# A minibinder against a Bacteroidota response regulator

The binder covers a surface with two parts: a stretch of loop and strand with exposed leucines and a tryptophan, and neighboring helices rich in arginine and lysine. The target is a response regulator from Bacteroidota, and the binder has 94 residues. All structures and changes in binding described here come from computation, not experiment.

Target sequence: MKILIIEDDKIKIERLSNFLETHVIVTKESFQSGMSELKRDHEEYDLLILDMTIPLWEKGLNDLGGNYEQFGGEKILREMKRRKIFLPTILFTMFDVFPTKEGNLTFDEINAIFKDLFTSFYIGAVFYNANEDNWQIDMSDLILELEK

Starting binder: GKSVEVNAAVDDEDGTIYLFVFYHDEDDDDTVFLPGVTNGVSKDFVKKTIPKIAKKLLKVFEKVNVDDLDSLELTKDSITVIYDDGSTVTVDLN

Computed backbone of the complex, before any changes:
């Protein structure tokens, strides 16, 4: 498969790339670069692996003002839906609490909400614990579901 | 309600200024993103103008089908909103 990864954590990128070594991997490290790639070339990919928290822009750009948003991954999913970019997507995140205006959501709650909101392309979510490898089983299970 | 969020950043290497515009419709739980570029404006101008850009764009986005929008461009005198088909709507900043 050709897999797009939108993730800014170098350690998570390295672990994903090693785990997915039999695939072609392209990595983007921000909302800006990730959305640009999706707009231009999404049809070249088989899968998106997406972190929930990514910076709005990559290193090398300096902030001139405005509000930084913590949940850039959700904005990617919403833009994909609006632009009809139906690239199968797996969320890959280390967070199990997701703040909203109405309170905090758990990992399972946000996963259920995204399955409902993004039914055309959202596959599911994998919880990443840096000290464990169990995310590999969950990731393999979701990738196997996609290939069916 | 409805709102517009405008963020901006500059590339240190070539001085290019980027805009990241979000249109929020909280009643429909919907958010639209529009990337933007600038032409002929300084960092200080952009930084000072963010609130005005947000106000002007809110009025535009309430009048158009935002699903058809691709991007935008800022000059010192105007904001140009660019549709997927390449057509445009230009709004005076002043």
């Amino acid at each position: 498969m050709k897999i797009l990864i939108i993730e800014d954590d170098k350690i998570k990128i390295e672990r994903l790339s090693n785990f997915l070594e039999t695939h072609v991997i392209v990595t983007k490290e921000s909302f800006q670069s990730g959305m640009s790639e999706l707009k231009r070339d999404h049809e070249e990919y088989d899968l998106l692996i997406l972190d929930m928290t990514i910076p709005l822009w990559e290193k090398g750009l300096n902030d001139l003002g405005g509000n930084y948003e913590q949940f850039g991954g959700e904005k990617i999913l919403r833009e994909m839906k609006r632009r009809k970019i139906f690239l199968p997507t797996i969320l890959f995140t280390m967070f199990d609490v997701f703040p909203t205006k109405e309170g905090n959501l758990t990992f399972d709650e946000i996963n259920a909400i995204f399955k409902d909101l993004f039914t055309s392309f959202y596959i599911g979510a994998v919880f990443y614990n840096a000290n464990e490898d169990n995310w590999q089983i969950d990731m393999s299970d979701l990738i196997l579901e996609l290939e069916k | 309600g409805k709102s517009v969020e405008v963020n901006a950043a500059v590339d240190d290497e070539d001085g290019t200024i980027y805009l990241f515009v979000f249109y929020h419709d909280e009643d429909d739980d919907d958010t639209v993103f529009l990337p933007g570029v600038t032409n002929g404006v300084s960092k200080d101008f952009v930084k000072k103008t963010i609130p005005k850009i947000a106000k002007k764009l809110l009025k535009v986005f309430e009048k158009v089908n935002v699903d058809d929008l691709d991007s935008l461009e800022l000059t010192k005198d105007s904001i140009t909103v660019i549709y997927d088909d390449g057509s445009t709507v230009t709004v005076d900043l002043n």

Each design mutates the current lead, initially the starting binder, and is compared with it. Mutations carry forward only when a design takes the lead.

## Strand 1 and the binder's loops

Ala9 to Phe, in strand 1, is predicted to destabilize the complex. Alanine rests against target Trp57 and Leu61, and the ring also reaches Leu56. However, binder Ala8 loses its backbone hydrogen bond with target Gly65, and binder Tyr18 leaves Leu61, suggesting that the bulk disturbs the strand pairing.

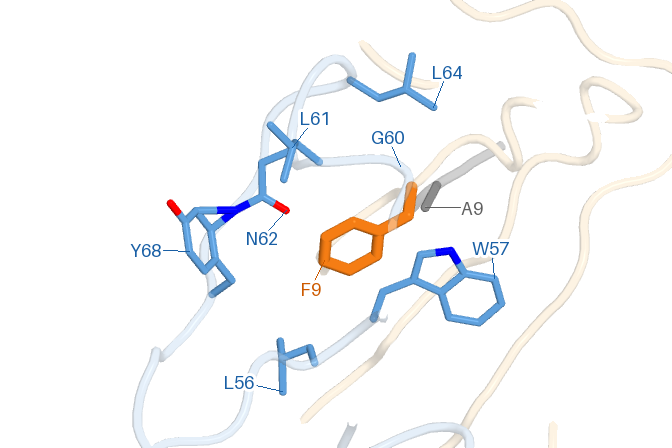
Ala9 to Phe near target Leu56, Trp57 and Leu61, with the old side chain gray, the new one orange and target residues blue. Throughout, dashed lines are the polar contacts of just the one model drawn; some don't hold up in repeat predictions, and the text doesn't count them.

Asp67 to Arg, in a loop, has a neutral predicted effect. Packing against target Arg82 gives way to a backbone hydrogen bond with it, while binder Val66 and Asp70 lose backbone bonds to Arg82 and Arg83. The charge here seems to matter little.

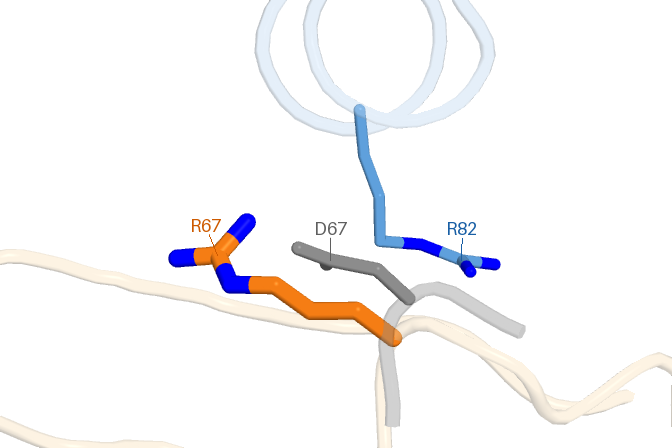
Asp67 to Arg beside target Arg82.

Asp12 to Glu, in the loop after strand 1, leaves the score essentially unchanged. Both acids hydrogen-bond to target Asn62, and the longer one adds packing there without evident benefit.

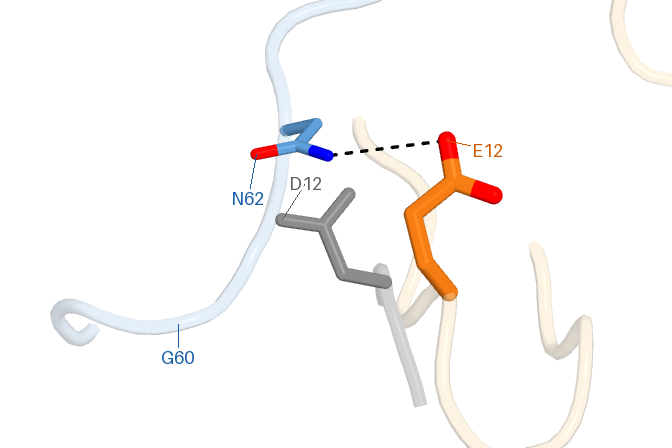
Asp12 to Glu with target Gly60 and Asn62.

Asn7 to Ser gives a better predicted binder and becomes the current lead. This strand 1 residue keeps its hydrogen bond to the backbone of target Asn67 but no longer presses on Leu56 and Gly66. Serine may supply the same bond with less crowding.

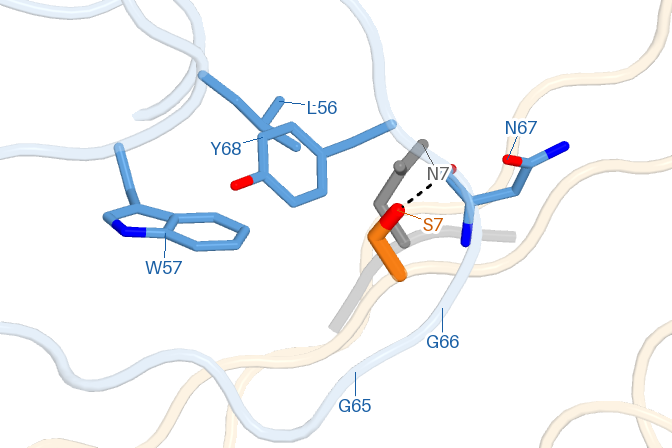
Asn7 to Ser near target Leu56, Gly66 and Asn67.

## The edge facing the basic helices

For Pro35 to Trp, in strand 3, the predicted effect is neutral. Proline only grazes target Lys39 and Arg83, whereas tryptophan lies across Gln32, Met35, Ser36 and Lys39. Binder Phe33 and Asp67 lose contacts with target Arg82, which may cancel the added packing.

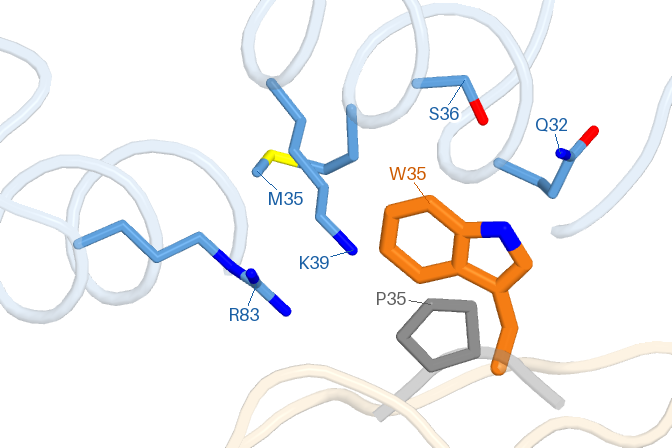
Pro35 to Trp with target Gln32, Met35, Ser36 and Lys39.

Leu69 to Ile is inferior by the score. The backbone of this loop residue stops bonding to target Arg82, as does that of binder Val66, and binder Phe33 loses its bonds to Arg82 and Arg83. A new salt bridge from binder Asp67 to Arg82 does not compensate. Isoleucine branches close to the backbone and may alter the loop's shape.

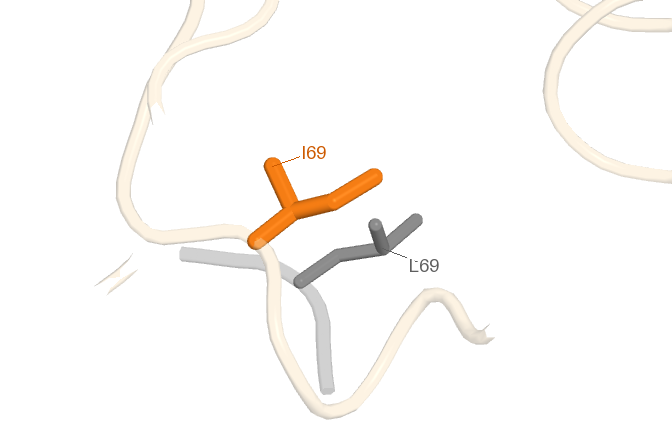
Leu69 to Ile, with no target residue near enough to be drawn.

Asp70 to Gln, in strand 4, is predicted to destabilize the complex severely. Aspartate forms salt bridges and backbone hydrogen bonds with target Lys39 and Arg83, but neutral glutamine holds no lasting contact. Binder Phe33 and Val66 also lose backbone bonds to the arginines, so the negative charge probably anchors this whole edge.

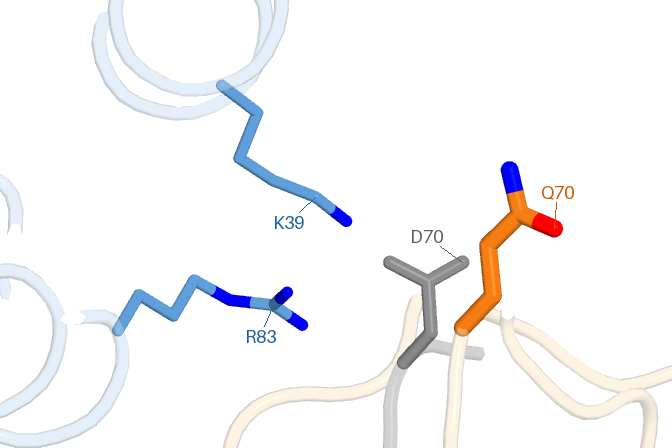
Asp70 to Gln with target Lys39 and Arg83.

## The flanks of the sheet

Val10 to Ala, in strand 1, makes an equally good predicted binder. The backbone pairing with target Asn62 and the packing on Leu64 survive. Packing on Asn62 and binder Ile17's contact with Leu64 are lost, apparently at little cost.

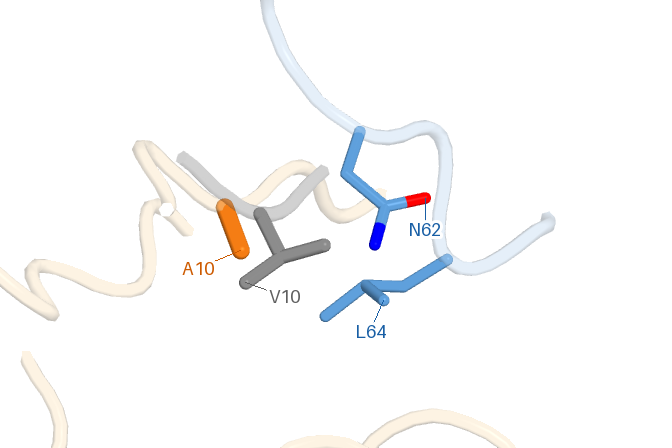
Val10 to Ala beside target Asn62 and Leu64.

Glu26 to Asp with Leu34 to Lys has a strongly negative predicted effect. Either acid at loop position 26 merely brushes target Lys101. In strand 3, a leucine with little target contact becomes a positive charge close to target Arg83, and binder Phe33 and Val66 lose their backbone bonds to the arginines. Repulsion is a plausible cause, though this design alone cannot separate the mutations.

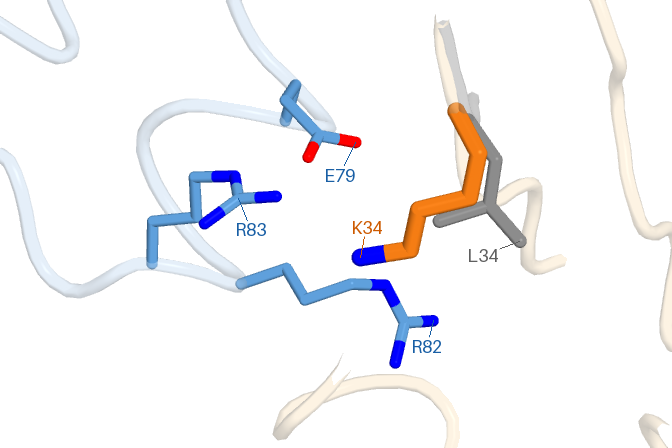
Leu34 to Lys near target Glu79, Arg82 and Arg83.

Ser7 to Tyr together with Asp12 to Thr yields a poorer predicted binder. Tyrosine packs against target Leu56, Gly66 and Asn67 but forfeits serine's hydrogen bond. Threonine trades the bond to target Asn62 for packing there and bonds to the Gly60 backbone. Binder Phe33 and Asp70 also lose backbone bonds to target Arg83 and Lys39, respectively. Either mutation could be responsible.

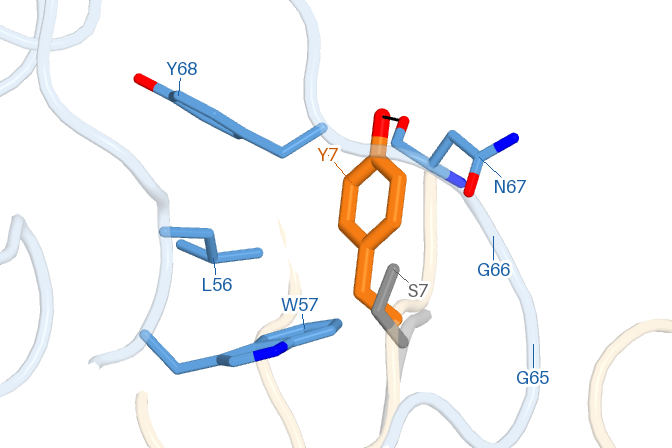
Ser7 to Tyr near target Leu56, Gly66 and Asn67.

Phe33 to Tyr, in strand 3, is predicted to stabilize the complex, and this design takes the lead. The residue retains its packing on target Phe31 and Glu79 and its backbone bonds to Glu79, Arg82 and Arg83, and now also reaches Met35. The hydroxyl likely extends the fit without disturbing the backbone.

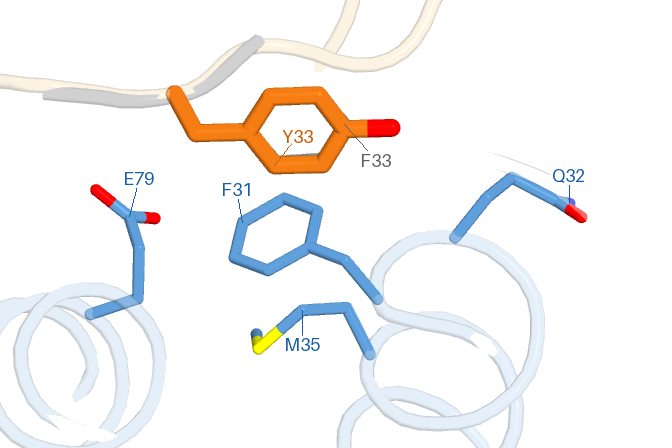
Phe33 to Tyr among target Phe31, Met35 and Glu79.

With Asp67 to Leu, the score holds steady. Both residues lean on target Arg82 and bond to it through the backbone, which again suggests that this loop position needs no acid.

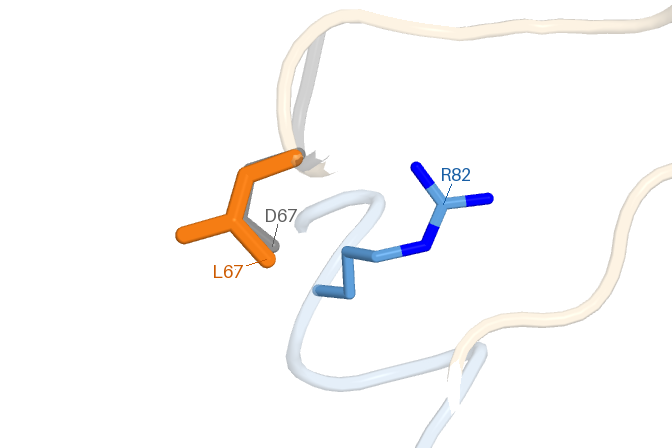
Asp67 to Leu beside target Arg82.

## Around target Trp57 and Leu64

Glu5 to Asn combined with Phe20 to Ala is superior by the score and becomes the current lead. In strand 1, asparagine settles against target Asn67, which glutamate scarcely reached. In strand 2, alanine gives up target Gln32 but still meets Leu56 and Trp57. Binder Tyr18 gains contact with Trp57, while binder Ile17 leaves Leu64. Removing the ring may let the sheet sit closer, but neither mutation is tested alone.

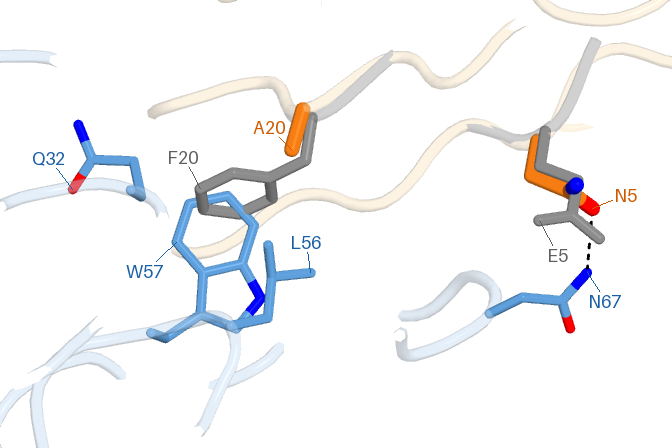
Phe20 to Ala and Glu5 to Asn with target Gln32, Leu56, Trp57 and Asn67.

The predicted effect of Ala9 to Met plus Asp11 to Val, both in strand 1, is negative. Methionine adds packing on target Asn62 and Asp63, and valine and binder Ser7 both reach Trp57. Yet binder Asp12 loses its bond to Asn62, and binder Tyr18 leaves Leu61. As with phenylalanine, bulk at position 9 may be the problem, although valine could contribute.

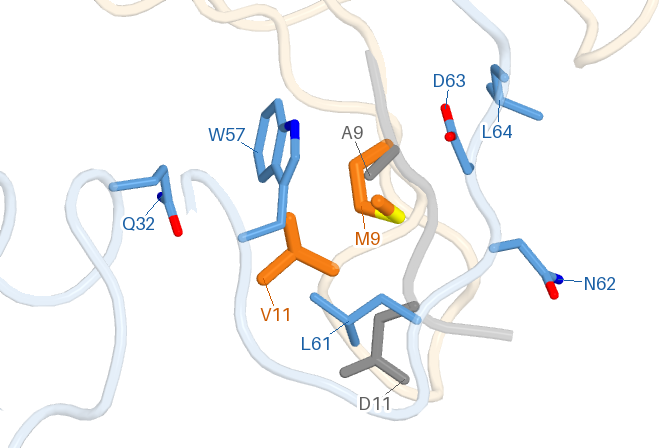
Ala9 to Met and Asp11 to Val near target Trp57, Leu61, Asn62 and Asp63.

Tyr18 to Leu, in strand 2, is predicted to leave stability about the same. Leucine keeps the contact with target Trp57, while both it and binder Ala9 lose Leu61. An aromatic ring appears optional here.

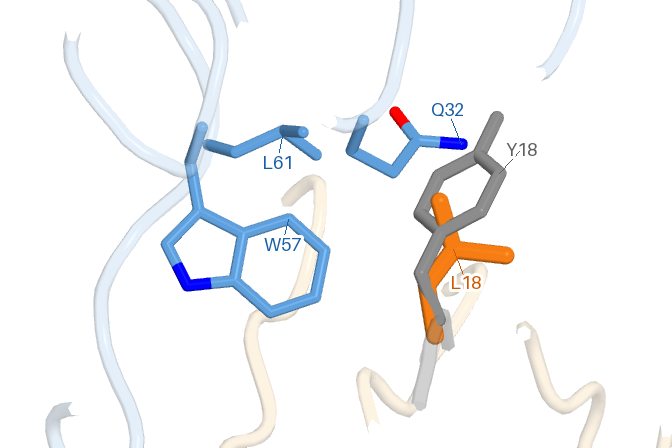
Tyr18 to Leu with target Gln32, Trp57 and Leu61.

Glu26 to Asp on its own is level with the current lead by the score. The loop loses only its faint contact with target Lys101. This points to Lys34 as the cause of the earlier pair's large drop, although the lead has since changed.

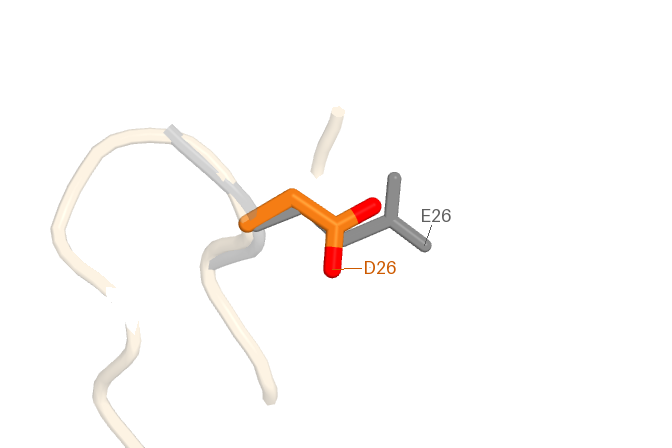
Glu26 to Asp, with no target residue within drawing range.

Val10 to Gln gives a comparable predicted binder. Backbone pairing with target Asn62 and packing on Leu64 persist. Binder Ile17 and Lys47 gain contact with Leu64, and binder Asp12 bonds to target Gly60, with no clear benefit. As with alanine, the backbone seems to do most of the work.

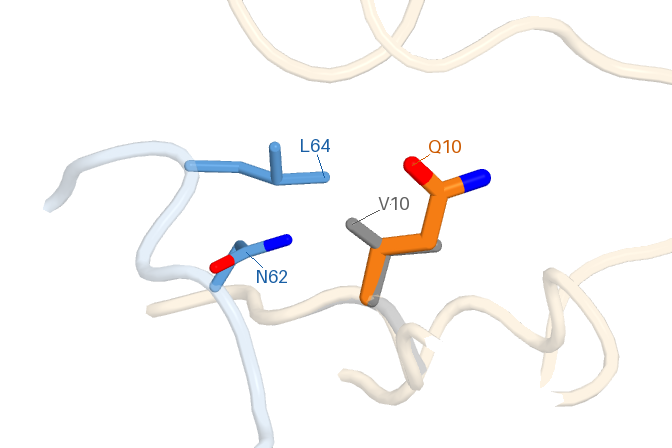
Val10 to Gln beside target Asn62 and Leu64.

## The whole interface

The best design carries Glu5 to Asn, Asn7 to Ser, Phe20 to Ala and Phe33 to Tyr. It is a far better predicted binder than the start, and its interface is modelled with confidence.

Final binder: GKSVNVSAAVDDEDGTIYLAVFYHDEDDDDTVYLPGVTNGVSKDFVKKTIPKIAKKLLKVFEKVNVDDLDSLELTKDSITVIYDDGSTVTVDLN

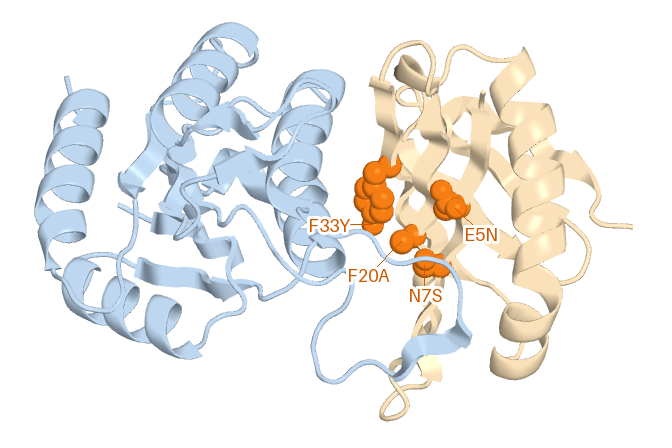
The final complex, with the target pale blue, the binder pale orange and side chains that differ from the start as orange spheres.

Along the target's exposed strand, the predictions favor backbone pairing from binder positions 8 and 10 to target Asn62, Leu64 and Gly65, with a small serine at 7 and alanine at 9. Asn5 and Ala20 are favored as a pair. Binder Tyr18, Ala20 and Phe22 cover the hydrophobic patch around target Leu56 and Trp57.

At the helices, the predictions favor an acid at binder position 70 for target Lys39 and Arg83, tyrosine at 33 against target Phe31 and Met35, and leucine at 69. Backbone bonds from binder positions 33, 66 and 69 to the target's arginines complete this edge.

Binder positions 10, 18, 26, 35 and 67 tolerate the replacements tried, and 12 accepts either acid. The predictions argue against bulk at 9, isoleucine at 69, removing the charge at 70 and, probably, a positive charge at 34. Added packing offers no predicted gain in the designs where it displaces the backbone hydrogen bonds.